Biochemist: What surface of the target does this nanobody cover?

Structural biologist: The target is a DUF4160 domain-containing protein from Cyanophyceae. The binder lies across a patch of strand, loop and helix, where hydrophobic side chains sit beside acidic ones. All structures and binding effects here are computed, with a model scoring the interface in place of any measurement.

Biochemist: Here are the sequences, with the nanobody numbered sequentially along its chain.

Target: MPTILYIRGWRLFFYSNEGTEPIHIHAQKAEKDCKYWLNVASYEIQEAYSYNMSGKDTREVRKIILQNFDDIVEEWERVFGGQ

Starting binder: QVQLQESGGGLVMTGGSLRLSCAVSGRTLGVAGSAWFRQAPGKEREFVSGMRYVGSITYSADSVKDRFTISRDKTKNTVYLQMNSLKPEDTAVYYCAAKLASRGRDVEPEEKYDYWGQGTQVTVSS

In silico complex, binder last:
Amino acid sequence: MPTILYIRGWRLFFYSNEGTEPIHIHAQKAEKDCKYWLNVASYEIQEAYSYNMSGKDTREVRKIILQNFDDIVEEWERVFGGQ
Amino acid sequence: QVQLQESGGGLVMTGGSLRLSCAVSGRTLGVAGSAWFRQAPGKEREFVSGMRYVGSITYSADSVKDRFTISRDKTKNTVYLQMNSLKPEDTAVYYCAAKLASRGRDVEPEEKYDYWGQGTQVTVSS
């Protein structure tokens, strides 16, 4: 499961076996872990789950995901949509 | 789960213009592209124009690329086809279609589209 982005200690990635799920991104930093659904039609994200995340962590990770939204979608399309 | 509804079709004279609309509703999570296809009587359905939402990148068939423009209003979740300089050979049923990000970036292949509208008739008369 390759890292897609590494920004301010947050590792953003996909699991290779999750391509049949709706488009999403995992983010991890130390013991913090979360997953967000991407609504490409509306350019919005929705939390799937979070673990060990403060309010500050949540605001930071959401900002990172939204700032990199297009790159995340392009990488999903490349990884899961190629064949 | 994703519903597409076309509107804006009708009768128009050669040289005229129409704008087709495609309202996209339902569970749109993962929908990352849209396209218009058309089918004239006795012919196979063909790609007209499509777009990837990321970057608003558009593609059009050679026969229409100077006359038709696809666009999208994401706040209304509506896809448009502006058709200018219409010709009798543009007469067809026009279908709106939507695809998931998991289907990749190609917008032309019909088989990449899981969601389709019922179509709207466009008739161009002399």
């Amino acid at each position: 499961m390759p890292t897609i982005l590494y920004i301010r200690g947050w590792r953003l990635f996909f699991y290779s076996n999750e391509g049949t799920e709706p488009i999403h991104i995992h983010a991890q930093k130390a013991e913090k872990d979360c997953k967000y659904w991407l609504n490409v039609a509306s350019y919005e994200i929705q939390e799937a789950y979070s673990y060990n995340m403060s309010g500050k962590d949540t605001r930071e990770v959401r900002k990172i995901i939204l700032q990199n939204f297009d790159d995340i979608v392009e990488e999903w399309e490349r990884v899961f949509g190629g064949q | 789960q994703v519903q597409l509804q076309e509107s804006g079709g009708g009768l128009v004279m050669t040289g005229g213009s129409l704008r087709l609309s495609c309202a996209v509703s339902g569970r749109t999570l993962g929908v990352a592209g849209s396209a218009w296809f058309r089918q004239a009587p006795g012919k196979e359905r063909e790609f007209v124009s499509g777009m990837r939402y990321v970057g608003s990148i558009t593609y059009s068939a050679d026969s229409v690329k100077d006359r038709f423009t696809i666009s999208r209003d994401k706040t209304k979740n509506t896809v448009y086809l502006q058709m200018n300089s219409l010709k009798p050979e543009d007469t067809a049923v026009y279908y709106c279609a939507a695809k998931l990000a998991s289907r990749g970036r190609d917008v032309e292949p019909e088989e990449k589209y899981d969601y389709w509208g019922q179509g709207t008739q466009v008739t161009v008369s002399s």

How do they meet?

Structural biologist: In the binder's CDR1, Leu29 rests on target Pro22, Trp37 and Asn39, and Ala32 on Val40. In CDR2, Arg52 forms a salt bridge with target Glu77, Tyr53 lies against Val40 and Ala41, and Val54 meets the helical Asp70 and Val73. Framework Arg72 hydrogen-bonds to the backbone of target Ala41. Each variant is compared with the parent sequence, meaning the best design up to that point.

Biochemist: What does R105Y do in the binder's CDR3?

Structural biologist: It gives a large predicted loss. Arg105 only grazes target Glu77, and with tyrosine the model cannot place the binder reliably. A rigid aromatic ring may fit poorly beside this helix, though there are no dependable new contacts to check that against.

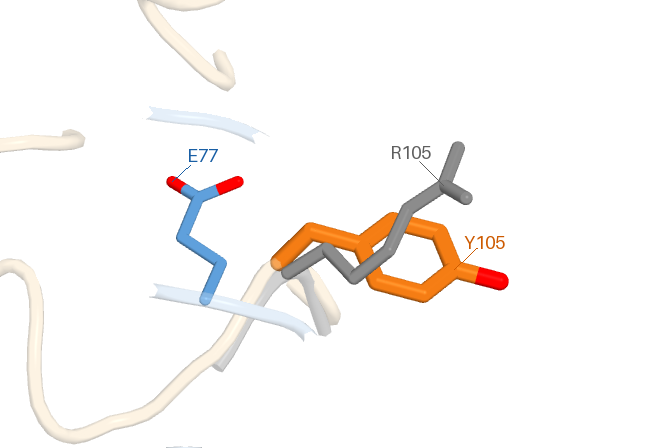
R105Y overlaid on the parent pose near target Glu77, with the old side chain gray, the new one orange and target residues blue. Each close-up shows one of several predicted models, with close polar atoms joined by dashes; the text follows the consensus of the predictions, so the two can differ.

Biochemist: And A101K, in the same loop?

Structural biologist: That is predicted to impair binding severely. Binder Ala101 sits at the edge of contact with target Ile23, Trp76 and Glu77, and the lysine variant has no trustworthy pose. Lysine could in principle pair with the glutamate, but I suspect it is too long for this partly hydrophobic spot.

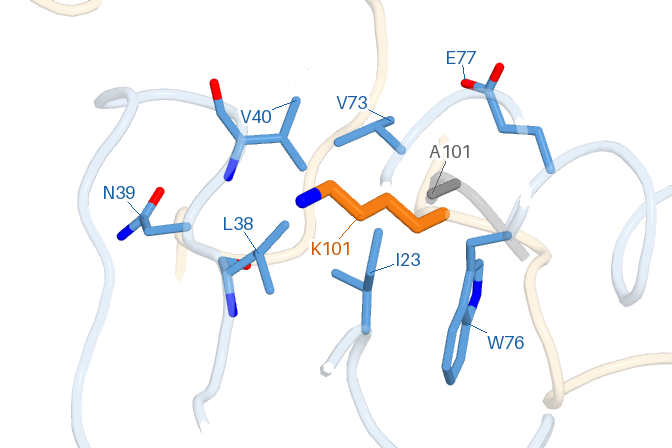
A101K overlaid on the parent pose, with target Ile23, Val40, Val73, Trp76 and Glu77.

Biochemist: How does A101Y compare with the parent sequence?

Structural biologist: It is far inferior by the score, and its placement is uncertain too. A charged chain and an aromatic ring both do badly where alanine sits near target Ile23 and Trp76, which suggests that the problem is size.

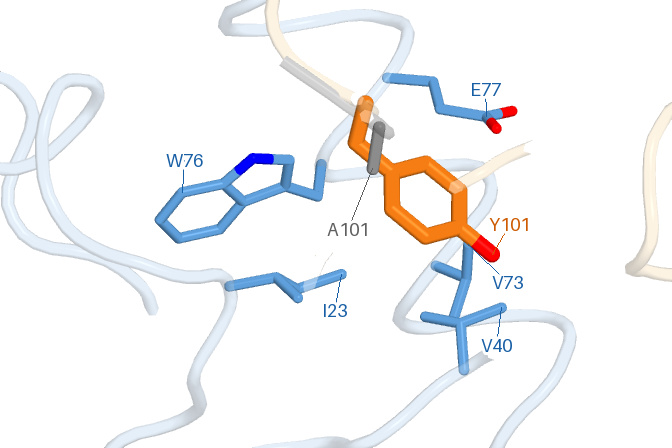
A101Y overlaid on the parent pose, with target Ile23, Val73, Trp76 and Glu77.

Biochemist: What about G104P, also in CDR3?

Structural biologist: The predicted loss is large. Binder Gly104 just brushes target Glu77 and Gly81, and no convincing complex emerges with proline. Glycine allows backbone angles that proline's ring forbids, so the loop may be unable to keep its shape.

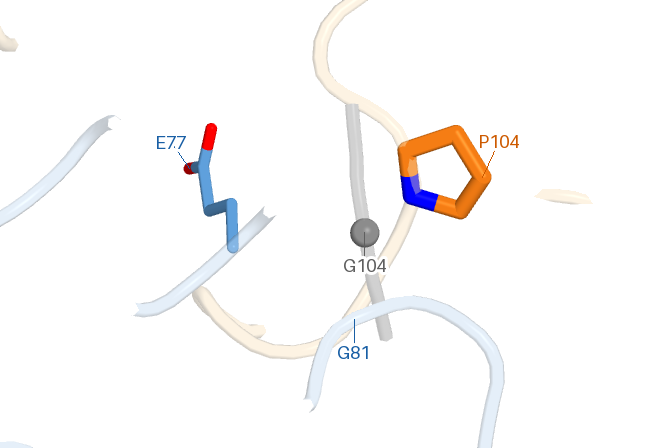
G104P beside target Glu77 and Gly81.

Biochemist: Over in CDR1, what comes of L29V?

Structural biologist: Predicted binding falls sharply. Binder Leu29 lies against target Pro22, Trp37 and Asn39, whereas the valine variant has no dependable pose. Valine is also hydrophobic, but it is shorter and branches closer to the backbone, so it probably cannot fill the same space.

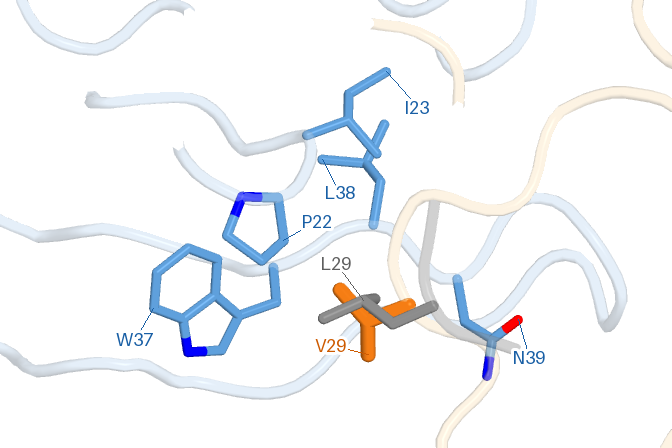
L29V with target Pro22, Trp37 and Asn39.

Biochemist: How does G104K fare?

Structural biologist: By the score, it is greatly inferior. Glycine's faint contacts with target Glu77 and Gly81 give way to an uncertain placement. Lysine is much less constrained than proline, so this binder position may need either glycine's particular backbone freedom or simply no side chain.

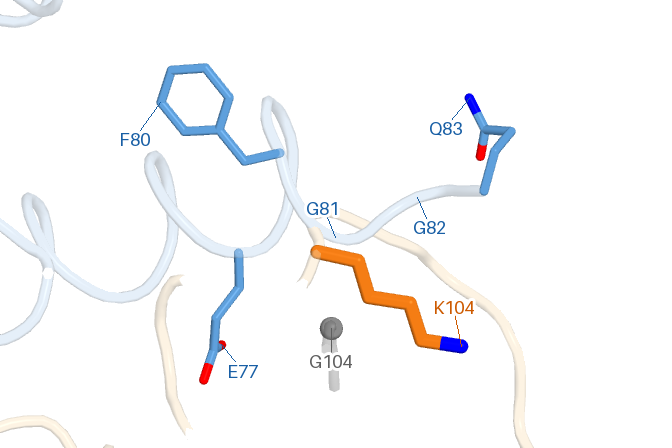
G104K overlaid on the parent pose, with target Glu77, Phe80, Gly81 and Gln83.

Biochemist: What happens with G55K in CDR2?

Structural biologist: It gives a predicted gain. Binder Gly55 hardly reaches target Tyr43, while Lys55 lies along Asp70 and forms a salt bridge with Glu74. A long, positively charged side chain suits these acidic helical residues, which plausibly explains the result. Elsewhere, binder Ser102 gains a hydrogen bond to the backbone of target Gly19. This variant becomes the parent sequence.

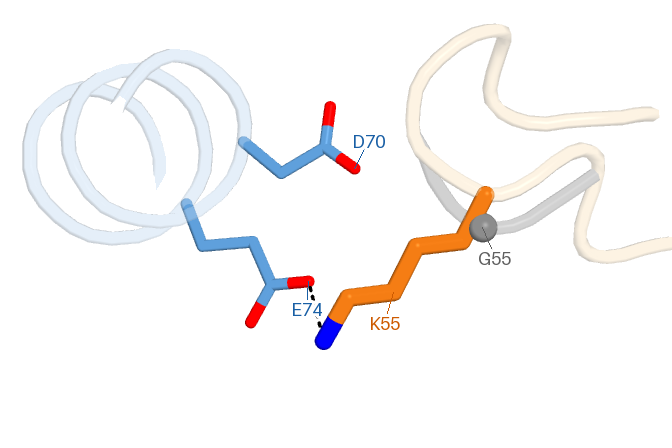
G55K with target Asp70 and Glu74.

Biochemist: What is the effect of R105S on that background?

Structural biologist: It is predicted to improve binding. Where the binder's arginine only skims target Glu77, serine sits snugly against it. Removing a positive charge near a glutamate might seem costly, but this arginine makes no salt bridge, and a small side chain may let the loop settle closer. Ser105 joins Lys55 in the parent sequence.

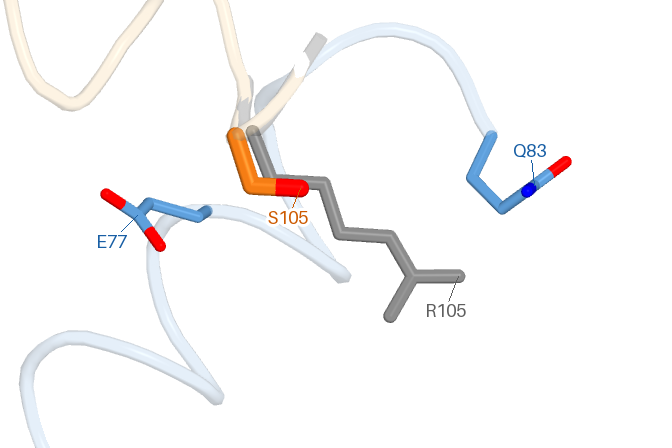
R105S with target Glu77 and Gln83.

Biochemist: And V54L, in CDR2?

Structural biologist: This variant is superior by the score. In the parent sequence, binder Val54 contacts target Asp70, Val73 and Glu74. Leucine keeps all three and also reaches Tyr43, although binder Tyr53 loses its contact with target Val40. The longer hydrophobic side chain seems to span the gap between helix and strand well enough to outweigh that. Leu54 is carried forward with Lys55 and Ser105.

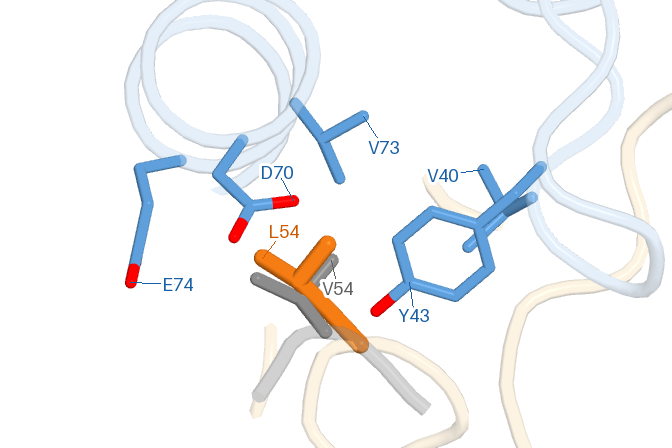
V54L with target Tyr43, Asp70, Val73 and Glu74.

Biochemist: What does the model make of L29Y?

Structural biologist: It predicts a loss. Like leucine, the binder's tyrosine lies against target Trp37 and Asn39, and it adds packing and a hydrogen bond with Gln46. However, it gives up Pro22. My inference is that the fit against that proline is worth more than the new hydrogen bond.

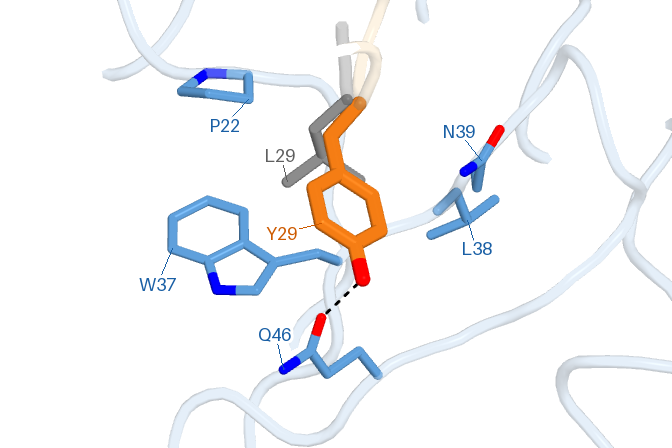
L29Y with target Pro22, Trp37, Asn39 and Gln46.

Biochemist: Where does R103N, in CDR3, come out?

Structural biologist: It is inferior by the score. Arginine and asparagine at this binder position both make only marginal contact with target Gly81, so the contacts do not explain the difference. Losing a positive charge near an acidic surface could matter, but that is conjecture.

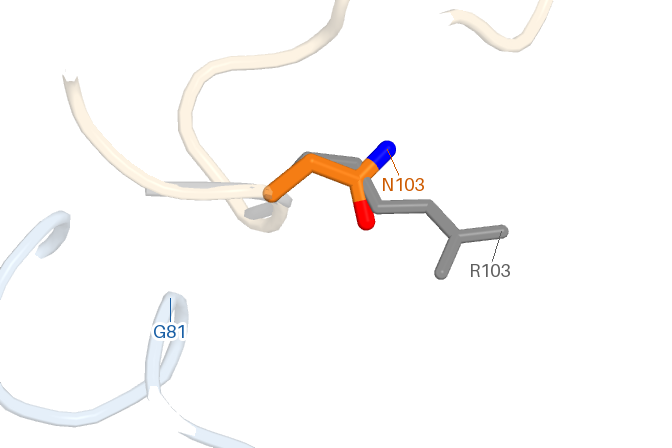
R103N near target Gly81.

Biochemist: What about L29N?

Structural biologist: That substitution is predicted to impair binding. Leucine's packing against target Pro22, Trp37 and Asn39 is replaced by glancing contacts with Pro22, Ile23, Leu38, Asn39 and Val40. Asparagine is roughly leucine's shape but polar, and it appears to be a poor partner for the proline and tryptophan rings.

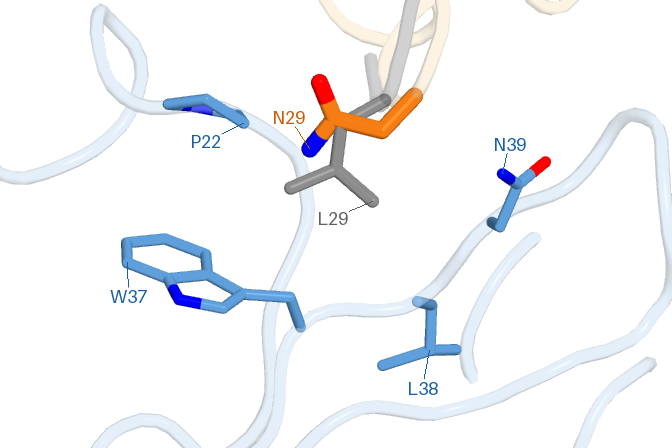
L29N with target Pro22, Trp37, Leu38 and Asn39.

Biochemist: How does S105H turn out?

Structural biologist: The result is a predicted loss. Binder Ser105 fits against target Glu77, while histidine only grazes it, as the original arginine does. Serine is the smallest of the four residues seen here and the most favored, which suggests that compactness matters more than charge.

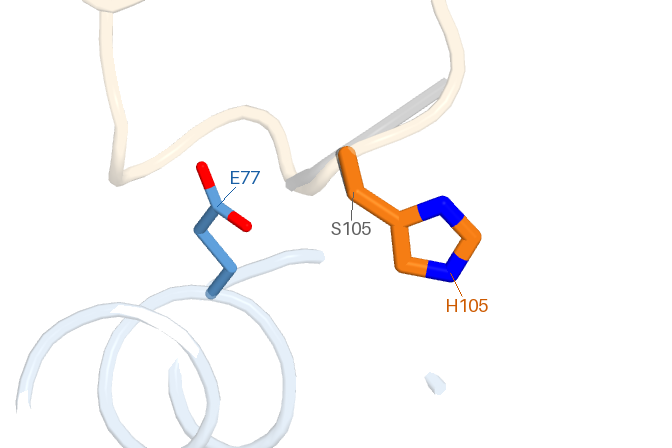
S105H beside target Glu77.

Biochemist: And L29F?

Structural biologist: The score ranks it inferior to the parent sequence. The binder's phenylalanine keeps target Trp37 and Asn39 and reaches Gln46, but loses Pro22, just as tyrosine does. That points to the ring itself, more than tyrosine's hydroxyl, as the mismatch. Taken with valine and asparagine, it suggests that this site wants both leucine's shape and its hydrophobicity.

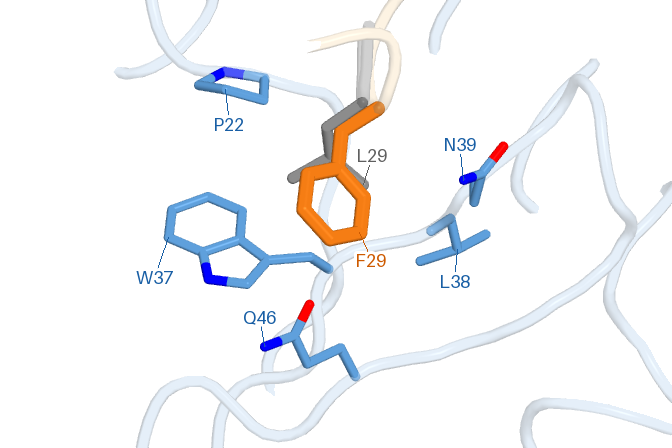
L29F with target Pro22, Trp37, Asn39 and Gln46.

Biochemist: What follows from G104S?

Structural biologist: A steep predicted loss. Binder Gly104 has only light contact with target Glu77 and Gly81, yet even serine leaves the model without a reliable complex. Since proline and lysine do likewise, I infer that the loop needs a glycine conformation here, or passes too near the target for any side chain.

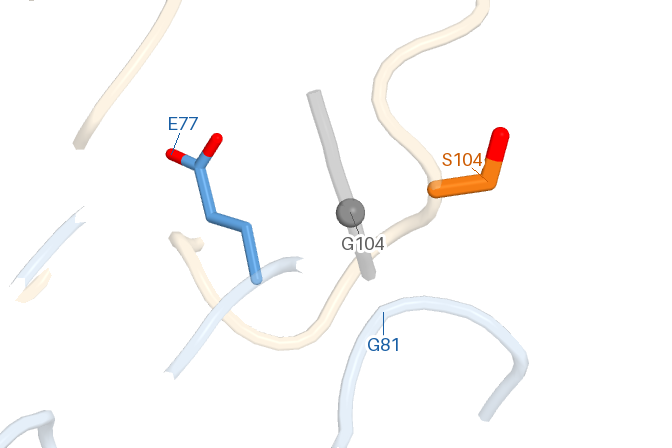
G104S beside target Glu77 and Gly81.

Biochemist: What does G30F do in CDR1?

Structural biologist: It is predicted to impair binding greatly. Binder Gly30 just reaches target Ile23, and the phenylalanine variant cannot be placed with confidence. The ring may crowd that target loop or disturb neighboring binder Leu29, though a single substitution cannot tell us which.

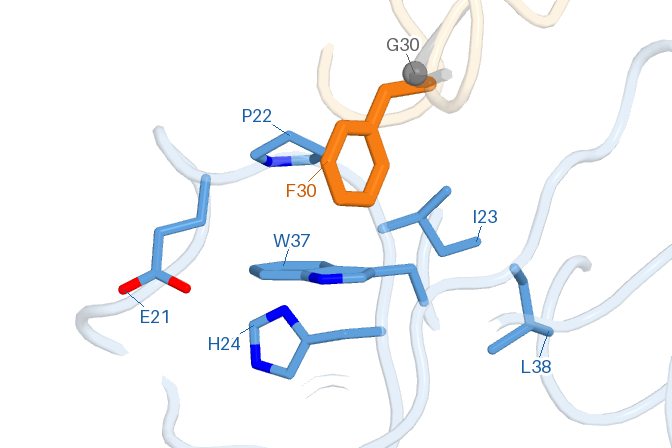
G30F overlaid on the parent pose, with target Glu21, Pro22, Ile23 and Trp37.

Biochemist: And V31G, in the same loop?

Structural biologist: By the score, it is far inferior. Binder Val31 makes only slight contact with target Val40 and Ala41, and with glycine there is no credible pose. Such weak contacts do not account for so large a change. Valine may instead brace CDR1, which glycine would leave more flexible.

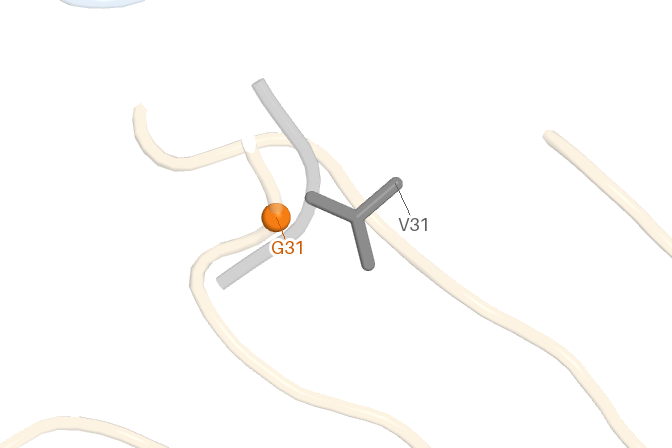
V31G, with no target residue close enough to be drawn.

Biochemist: Which design is best overall?

Structural biologist: The one carrying V54L, G55K and R105S. It is far superior to the starting binder by the score, and its interface is predicted with confidence.

Final binder: QVQLQESGGGLVMTGGSLRLSCAVSGRTLGVAGSAWFRQAPGKEREFVSGMRYLKSITYSADSVKDRFTISRDKTKNTVYLQMNSLKPEDTAVYYCAAKLASRGSDVEPEEKYDYWGQGTQVTVSS

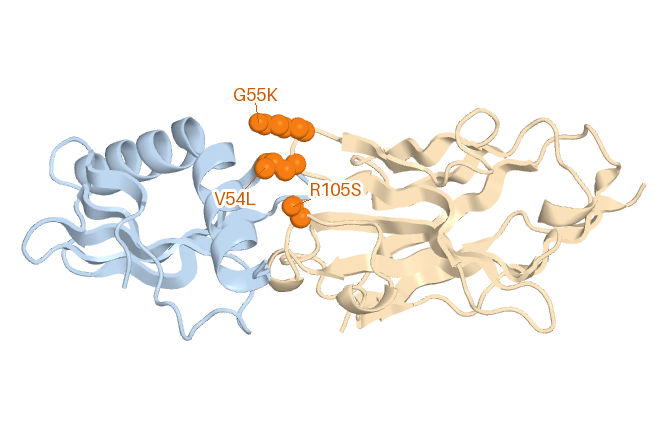
The whole final complex, with the target pale blue, the binder pale orange and the side chains that differ from the start as orange spheres.

Biochemist: So what does this target want from a binder?

Structural biologist: The predictions favor positive charge facing the acidic helical surface. In the final model, binder Arg52 pairs with target Glu74 and Glu77, while Lys55 pairs with Glu74 and hydrogen-bonds through its backbone to Tyr43. They also favor leucine in two places: binder position 54, against target Tyr43, Asp70, Val73 and Glu74, and position 29, against Pro22, Trp37 and Asn39. Binder Ala32 covers target Val40, and Tyr53 and Arg72 hold Ala41, although these three, like Arg52, are not varied here.

In CDR3, small residues are preferred where the loop meets the target: Ala101 against target Ile23 and Ser105 against Glu77, with Ser102 hydrogen-bonding to Trp76 and the Gly19 backbone. The predictions argue against bulk at binder positions 30, 101 and 105, and against shorter, polar or aromatic replacements for Leu29. They also favor keeping Val31, Arg103 and Gly104, even though these residues hardly touch the target.